Q: The site on the bacterial protein YmcA is a long, helical surface where nonpolar side chains lie among many charged ones. How does a minibinder cover the greasy parts while accommodating the charges?

The target sequence is: MTYSKAEILQAAEKLKQQLENTEEIQFYKLAEEKINANKKVAAKVAQIKALQKEAVNLEHYQKYEAMKLTEKKIDQVQAEIDNLPIVAEFRRAQAEANELLQSVTKEINVEVSESAD

The 78-residue starting binder is: KTSARSRARAEKIARKAVRAVREALRRKKAGRGDSTDEEEKYALKALLEALKEVVGEIFGDNGFFLDFSFFEFLSRLL

Predicted complex (target, then binder):
Amino acid sequence: MTYSKAEILQAAEKLKQQLENTEEIQFYKLAEEKINANKKVAAKVAQIKALQKEAVNLEHYQKYEAMKLTEKKIDQVQAEIDNLPIVAEFRRAQAEANELLQSVTKEINVEVSESAD
Amino acid sequence: KTSARSRARAEKIARKAVRAVREALRRKKAGRGDSTDEEEKYALKALLEALKEVVGEIFGDNGFFLDFSFFEFLSRLL
């Protein structure tokens, strides 16, 4: 027996719509919009990315003392990001959305087990 | 509090998705007898793979802020 991939994709699309209607996913999408618009966050993320590239280059040229200093700078900027209230809001929204999605996945597996006869 | 309501909502959503898959399998197997557990497991695995794509759409471009790997969690279940 083969079944159409289109029918499974239709079931997945209905699942997506149900998820998007939840408070958890709506809250996440709003938090995402806010953090993507925050210029202070964007500047700090760009700073970390530049420092990460610098650390990779320093490792390549075996300049391990300078690499360690660069990694400390990365840790400092990450701490600055974590202290921003908008980032704390985003991480909480992300955690709640992830908990919902993990619960959906777990319950699908439970339903599979209960159908065995 | 919110986790209890969230679990109840997740159960309802999951049951709807599983039911849709089971109904699709029954339509395709009319006149053949009972479906096998292997066929149902395969179809539900395909639903879980599609869910991975939905999760990717939801969490998209903000991977820098993810502290845990939902994709790794899904991979263990598949």
């Amino acid at each position: 027996m083969t079944y159409s991939k289109a029918e499974i994709l239709q079931a997945a699309e209905k699942l997506k719509q149900q998820l998007e209607n939840t408070e958890e996913i709506q809250f996440y999408k709003l938090a995402e919009e806010k953090i993507n618009a925050n210029k202070k966050v964007a500047a700090k993320v760009a700073q970390i990315k530049a420092l990460q590239k610098e650390a990779v280059n320093l490792e390549h040229y075996q300049k391990y003392e300078a690499m360690k200093l660069t990694e400390k700078k990365i840790d400092q900027v990450q701490a600055e990001i974590d202290n921003l209230p908008i980032v704390a809001e985003f991480r909480r929204a992300q955690a709640e959305a992830n908990e919902l999605l993990q619960s959906v996945t777990k319950e699908i597996n439970v339903e599979v087990s209960e159908s065995a006869d | 509090k919110t986790s209890a309501r969230s679990r109840a909502r997740a159960e309802k959503i999951a049951r709807k998705a599983v039911r849709a898959v089971r109904e699709a399998l029954r339509r395709k197997k009319a006149g053949r007898g009972d479906s096998t557990d292997e066929e149902e497991k395969y179809a539900l695995k395909a639903l879980l793979e599609a869910l991975k794509e939905v999760v990717g759409e939801i969490f998209g471009d903000n991977g820098f802020f993810l502290d845990f790997s939902f994709f790794e969690f899904l991979s263990r279940l598949l």

A: It uses three helices and a loop between the second and third. All structures and binding effects discussed here are predicted by computation, not measured. Each candidate is made from the template, meaning the best design so far.

Q: What does L25M/L48I/L51N/F59Y do?

A: Binder L25 rests on target Y3, L48 on target T105, I108 and N109, L51 on target T105, and F59 on target Y28, A97, N98 and L101. The candidate scores far below the template and has no reliable pose. Polar asparagine may be costly at position 51, but no mutation is isolated.

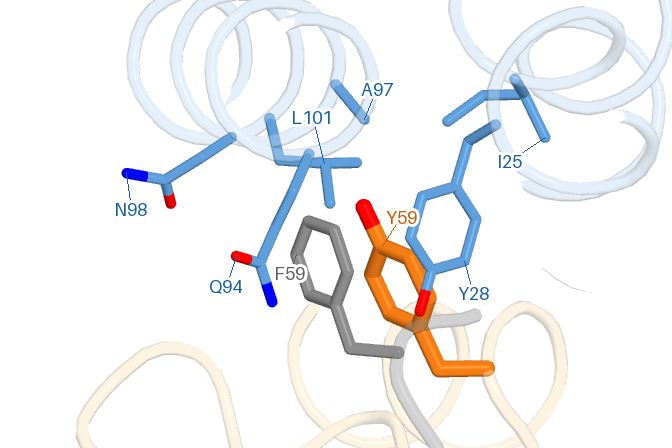
F59Y near target Y28, A97, N98 and L101, with the old side chain gray, the new one orange and target residues blue. The close-ups each come from a single predicted structure, whose polar contacts are dashed; the discussion ignores those that don't recur across predictions.

Q: And F59L alone?

A: This replaces the same helix 2 ring, and the result is a better predicted binder that becomes the template. L59 keeps target Y28 and L101 and adds a backbone hydrogen bond to that tyrosine, while binder I58 gains one to target K29. Leucine may let the helix end settle closer.

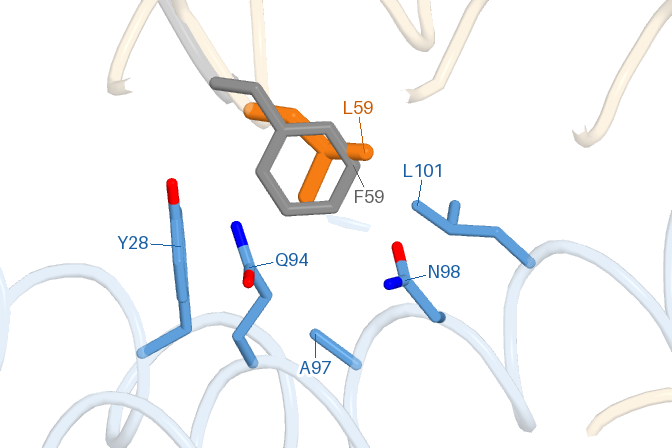
F59L beside target Y28, A97 and L101.

Q: What about A24I?

A: Binder A24, in helix 1, lies against target E7. The candidate is far superior by the score and is carried forward. I24 still touches target E7, while in the distant loop, binder F65 gains contacts with target R91 and Q94, and binder D67 loses its salt bridge to that arginine. Isoleucine may cover more surface, but the local contacts do not explain so large a gain.

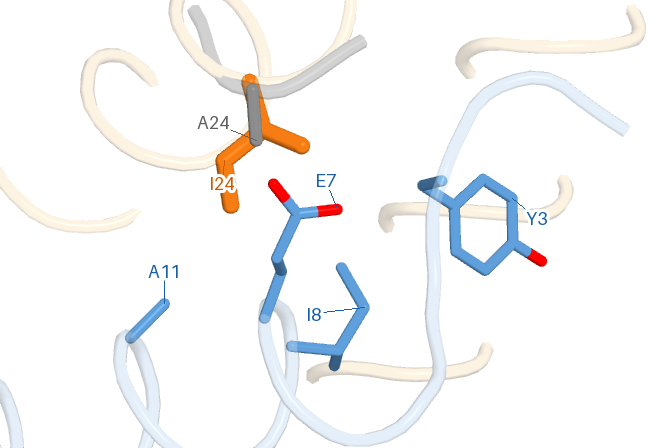
A24I with target Y3, E7, I8 and A11.

Q: How does I13L fare?

A: Binder I13, in helix 1, touches target Q18, L19 and V104. The candidate scores about level with the template, which stays. L13 retains the first two partners, suggesting that either branching pattern fits.

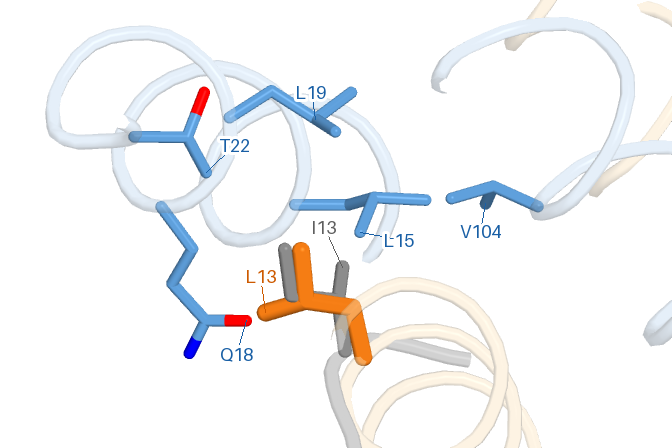
I13L among target Q18, L19 and V104.

Q: What happens with K41A/L48M/L59Y/F65Y?

A: Binder K41 meets target V112, L48 meets target I108 and N109, and L59 meets target Y28 and L101. Loop residue F65 nestles among target I35, V41, I81, V87, F90 and R91. This is a much poorer predicted binder, with no dependable placement. Burying a tyrosine hydroxyl is one possible cause.

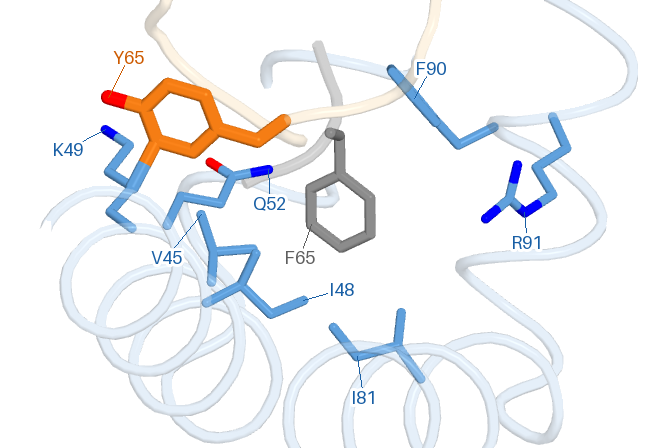
F65Y near target V45, I48, I81 and F90.

Q: And K16Q/L44M/F65G/D67V?

A: Binder K16 touches target Q18, L44 touches target E111 and V112, D67 touches target Q94, and F65 occupies its nonpolar pocket. The candidate falls far below the template in score, and its pose is uncertain. Glycine would empty the pocket and loosen the loop, though the other mutations may contribute.

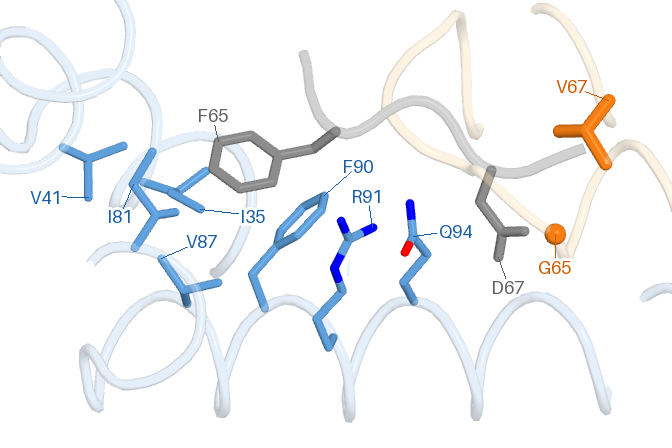
F65G and D67V, laid onto the template's pose, near target I35, F90, R91 and Q94.

Q: What comes of S6Y/A14W/A20N/I24R?

A: Along helix 1, binder S6 hydrogen-bonds to target E24, A14 sits against target V104 and E107, A20 grazes target A11, and I24 contacts target E7. The set is predicted to destabilize the complex greatly, leaving no trustworthy contacts. Tryptophan may be too large for the space alanine occupies.

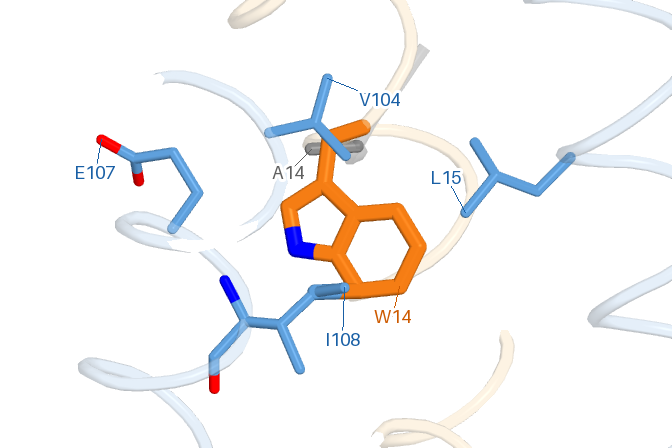
A14W with target L15, V104, E107 and I108.

Q: How about S3V/R9E/A14L/L47E?

A: Binder S3 brushes target E99, R9 forms a salt bridge with target E24, A14 faces target V104 and E107, and L47 lies on target A11, A12 and I108. By the score it is far inferior, and no clear pose emerges. Plausibly, one new glutamate repels an acid while the other puts charge against nonpolar surface.

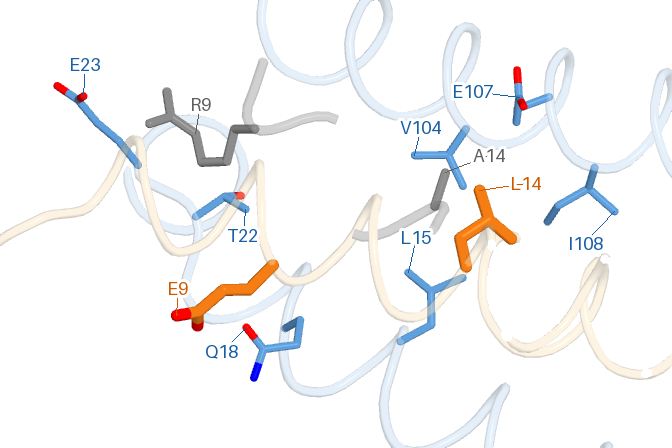
A14L and R9E near target T22, E23, V104 and E107.

Q: What does A14M/L59Y/L66S/S69Y give?

A: Binder A14 and L59 have the partners already described, L66 has no stable one, and S69 just reaches target N98 and Q102. The candidate scores far below the template and cannot be placed with confidence. Enlarging position 14 and putting tyrosine at 59 are recurring suspects, but neither appears alone.

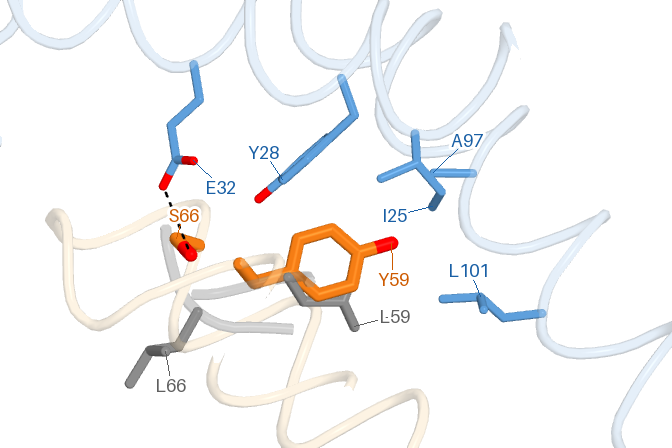
L59Y and L66S, shown with target Y28, E32 and L101.

Q: And L77R?

A: Binder L77, in helix 3, leans on target T105 and N109. The mutation makes a poorer predicted binder and is dropped. R77 finds no lasting partner, and binder I13 loses target V104. Leucine probably helps seat this helix in a way that a long, charged side chain cannot.

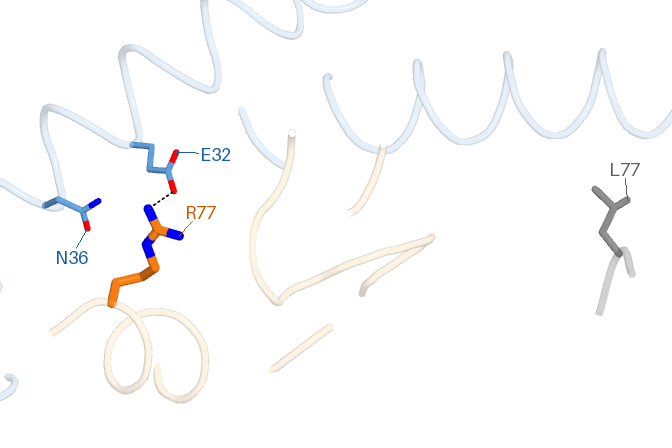
L77R near target E32 and N36, with the old binder laid onto the new pose.

Q: What is the effect of S6T/K28G/K41H/V54I?

A: Binder S6 hydrogen-bonds to target E24, K28 touches target T2 and pairs with target E7, K41 rests on target V112, and V54 on target A12 and K16. The candidate scores above the template and replaces it. T6 keeps the hydrogen bond and adds packing against target E99 and L100. H41 hydrogen-bonds to target S115 and the V112 backbone. I54 keeps valine's partners, while G28 gives up the salt bridge. The added contacts may outweigh that loss, but the credit belongs to the set.

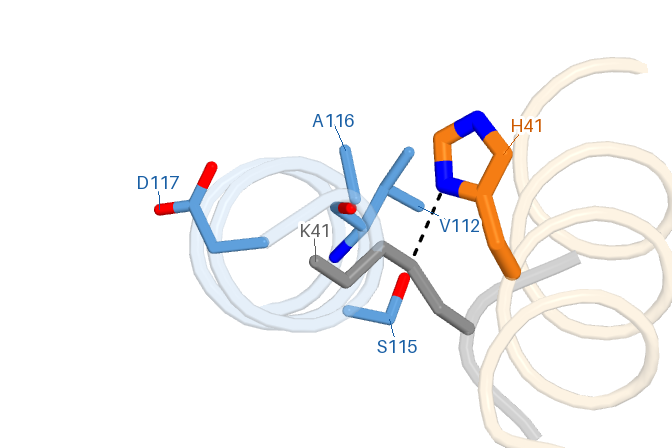
K41H beside target V112, S115 and A116.

Q: How does L66R compare?

A: In this template, binder loop residue L66 touches target Q94 and N98. The mutation is predicted to stabilize the complex and is kept. R66 itself holds no steady contact, but binder F64 gains target I48 and I81, and binder F65 gains target V41. Arginine may turn toward water and let the neighboring rings sit deeper.

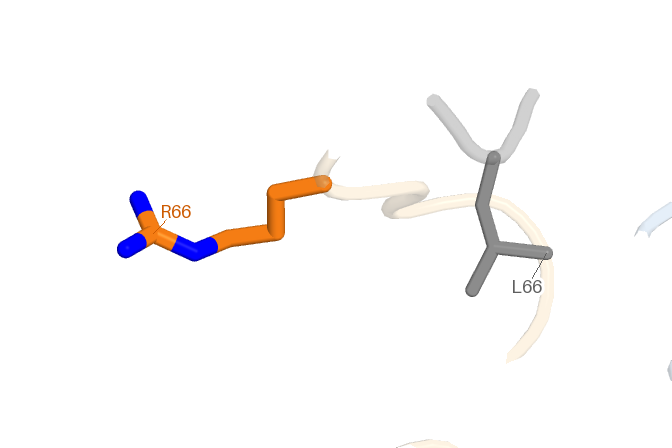
L66R, with the old binder laid onto the new pose and no target residue close enough to draw.

Q: What about L47V?

A: Binder L47, in helix 2, contacts target A12 and I108. The candidate is inferior by the score, so leucine stays. V47 only skims target I8 and L15. Valine is probably too short here, and it also favors helices less.

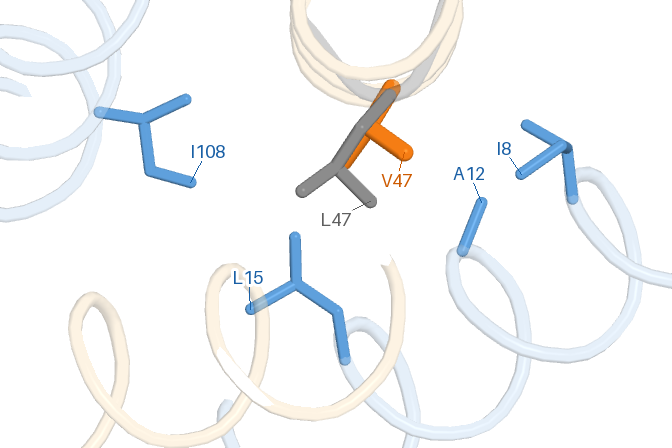
L47V among target I8, A12, L15 and I108.

Q: And Y42F?

A: Binder Y42, in helix 2, lightly brushes target Y3. The score is essentially unchanged, and the template stays. F42 makes the same glancing contact, so the hydroxyl seems to matter little.

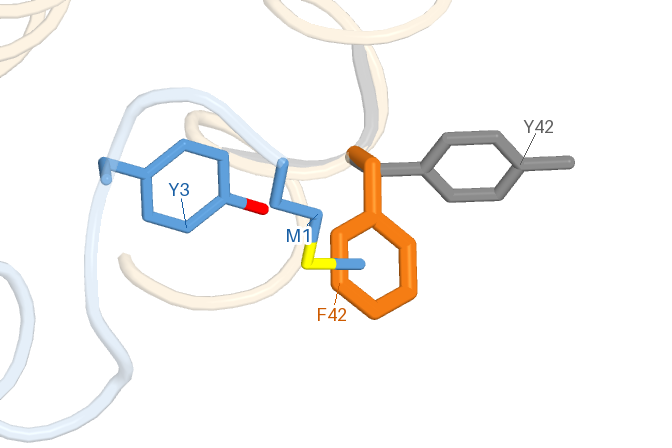
Y42F near target M1 and Y3.

Q: What happens with R9K/I54D/I58V/F73Y?

A: Binder R9 pairs with target E23 and E24, and I54 lies on target A12 and K16. Binder I58 spans target L19, E20, I25 and L101, and F73 covers target Q102, T105 and K106. The result is a far poorer predicted binder. K9 preserves the salt bridges, but D54 sits near the like charge of target E13, V58 touches only target K29, and Y73 has no persistent partner. Repulsion and lost packing probably combine.

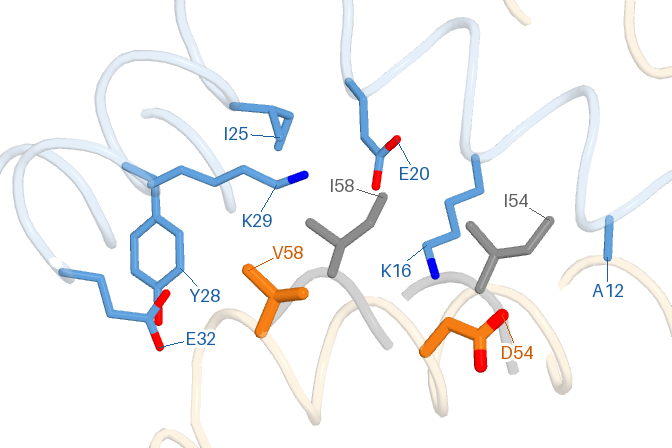
I58V and I54D with target A12, K16, I25 and K29.

Q: What does F65Y do alone?

A: Binder F65 is now surrounded by target I35, V41, V45, I81, V87, F90 and R91. The candidate scores below the template and is not kept. Y65 leaves the pocket and merely grazes target Q102, while binder F70 moves onto target V87, F90 and R91. That rearrangement suggests the pocket accommodates a hydroxyl poorly.

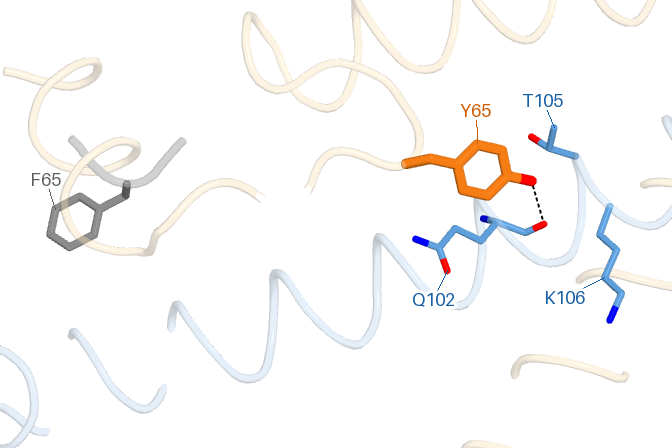
F65Y near target Q102, T105 and K106, with the old binder laid onto the new pose.

Q: How does A10Y fare?

A: Binder A10, in helix 1, sits against target S103 and V104. The candidate scores on a par with the template, which is retained. Y10 hydrogen-bonds to target E24 and reaches target E99 and L100, but binder T6 loses those same interactions. The tyrosine seems to take over contacts that already existed.

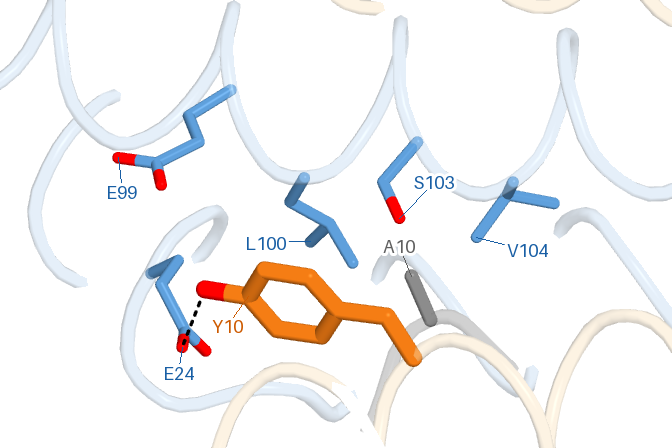
A10Y with target E24, E99, L100 and S103.

Q: Which design is best overall?

A: The one carrying S6T/A24I/K28G/K41H/V54I/F59L/L66R. It scores far above the starting binder, and its interface is predicted with confidence.

Its sequence is: KTSARTRARAEKIARKAVRAVREILRRGKAGRGDSTDEEEHYALKALLEALKEIVGEILGDNGFFRDFSFFEFLSRLL

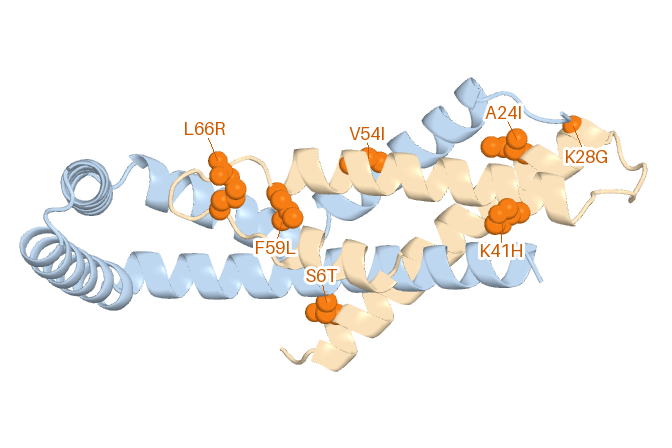
The whole final complex, with the target pale blue, the binder pale orange and side chains that differ from the start as orange spheres.

Q: So what does this target want from a binder?

A: The predictions favor well-fitted nonpolar side chains along the middle of the interface. On binder helix 2, that means leucine at 47 to reach target A12 and I108, and leucine over phenylalanine at 59, against target Y28 and L101. Binder I58 packs broadly beside it. Isoleucine is favored over alanine at binder position 24, and leucine over arginine at 77. In the loop, binder F64 and F65 cover the patch around target V45 and I81, helped, it seems, by an arginine at 66 that stays off the target.

Toward the edges, the favored design uses polar side chains: binder T6, R7 and R9 meet the acidic cluster of target E23, E24 and E99, and binder H41 hydrogen-bonds to target S115. Their individual contributions remain uncertain. Binder positions 10, 13 and 42 tolerate the substitutions tried.

The predictions disfavor a hydroxyl on the ring at binder position 65, shortening 47 to valine, and arginine at 77. Bulk at 14, tyrosine at 59 and acids at 9, 47 or 54 also look unfavorable, though that evidence comes only from combined mutations.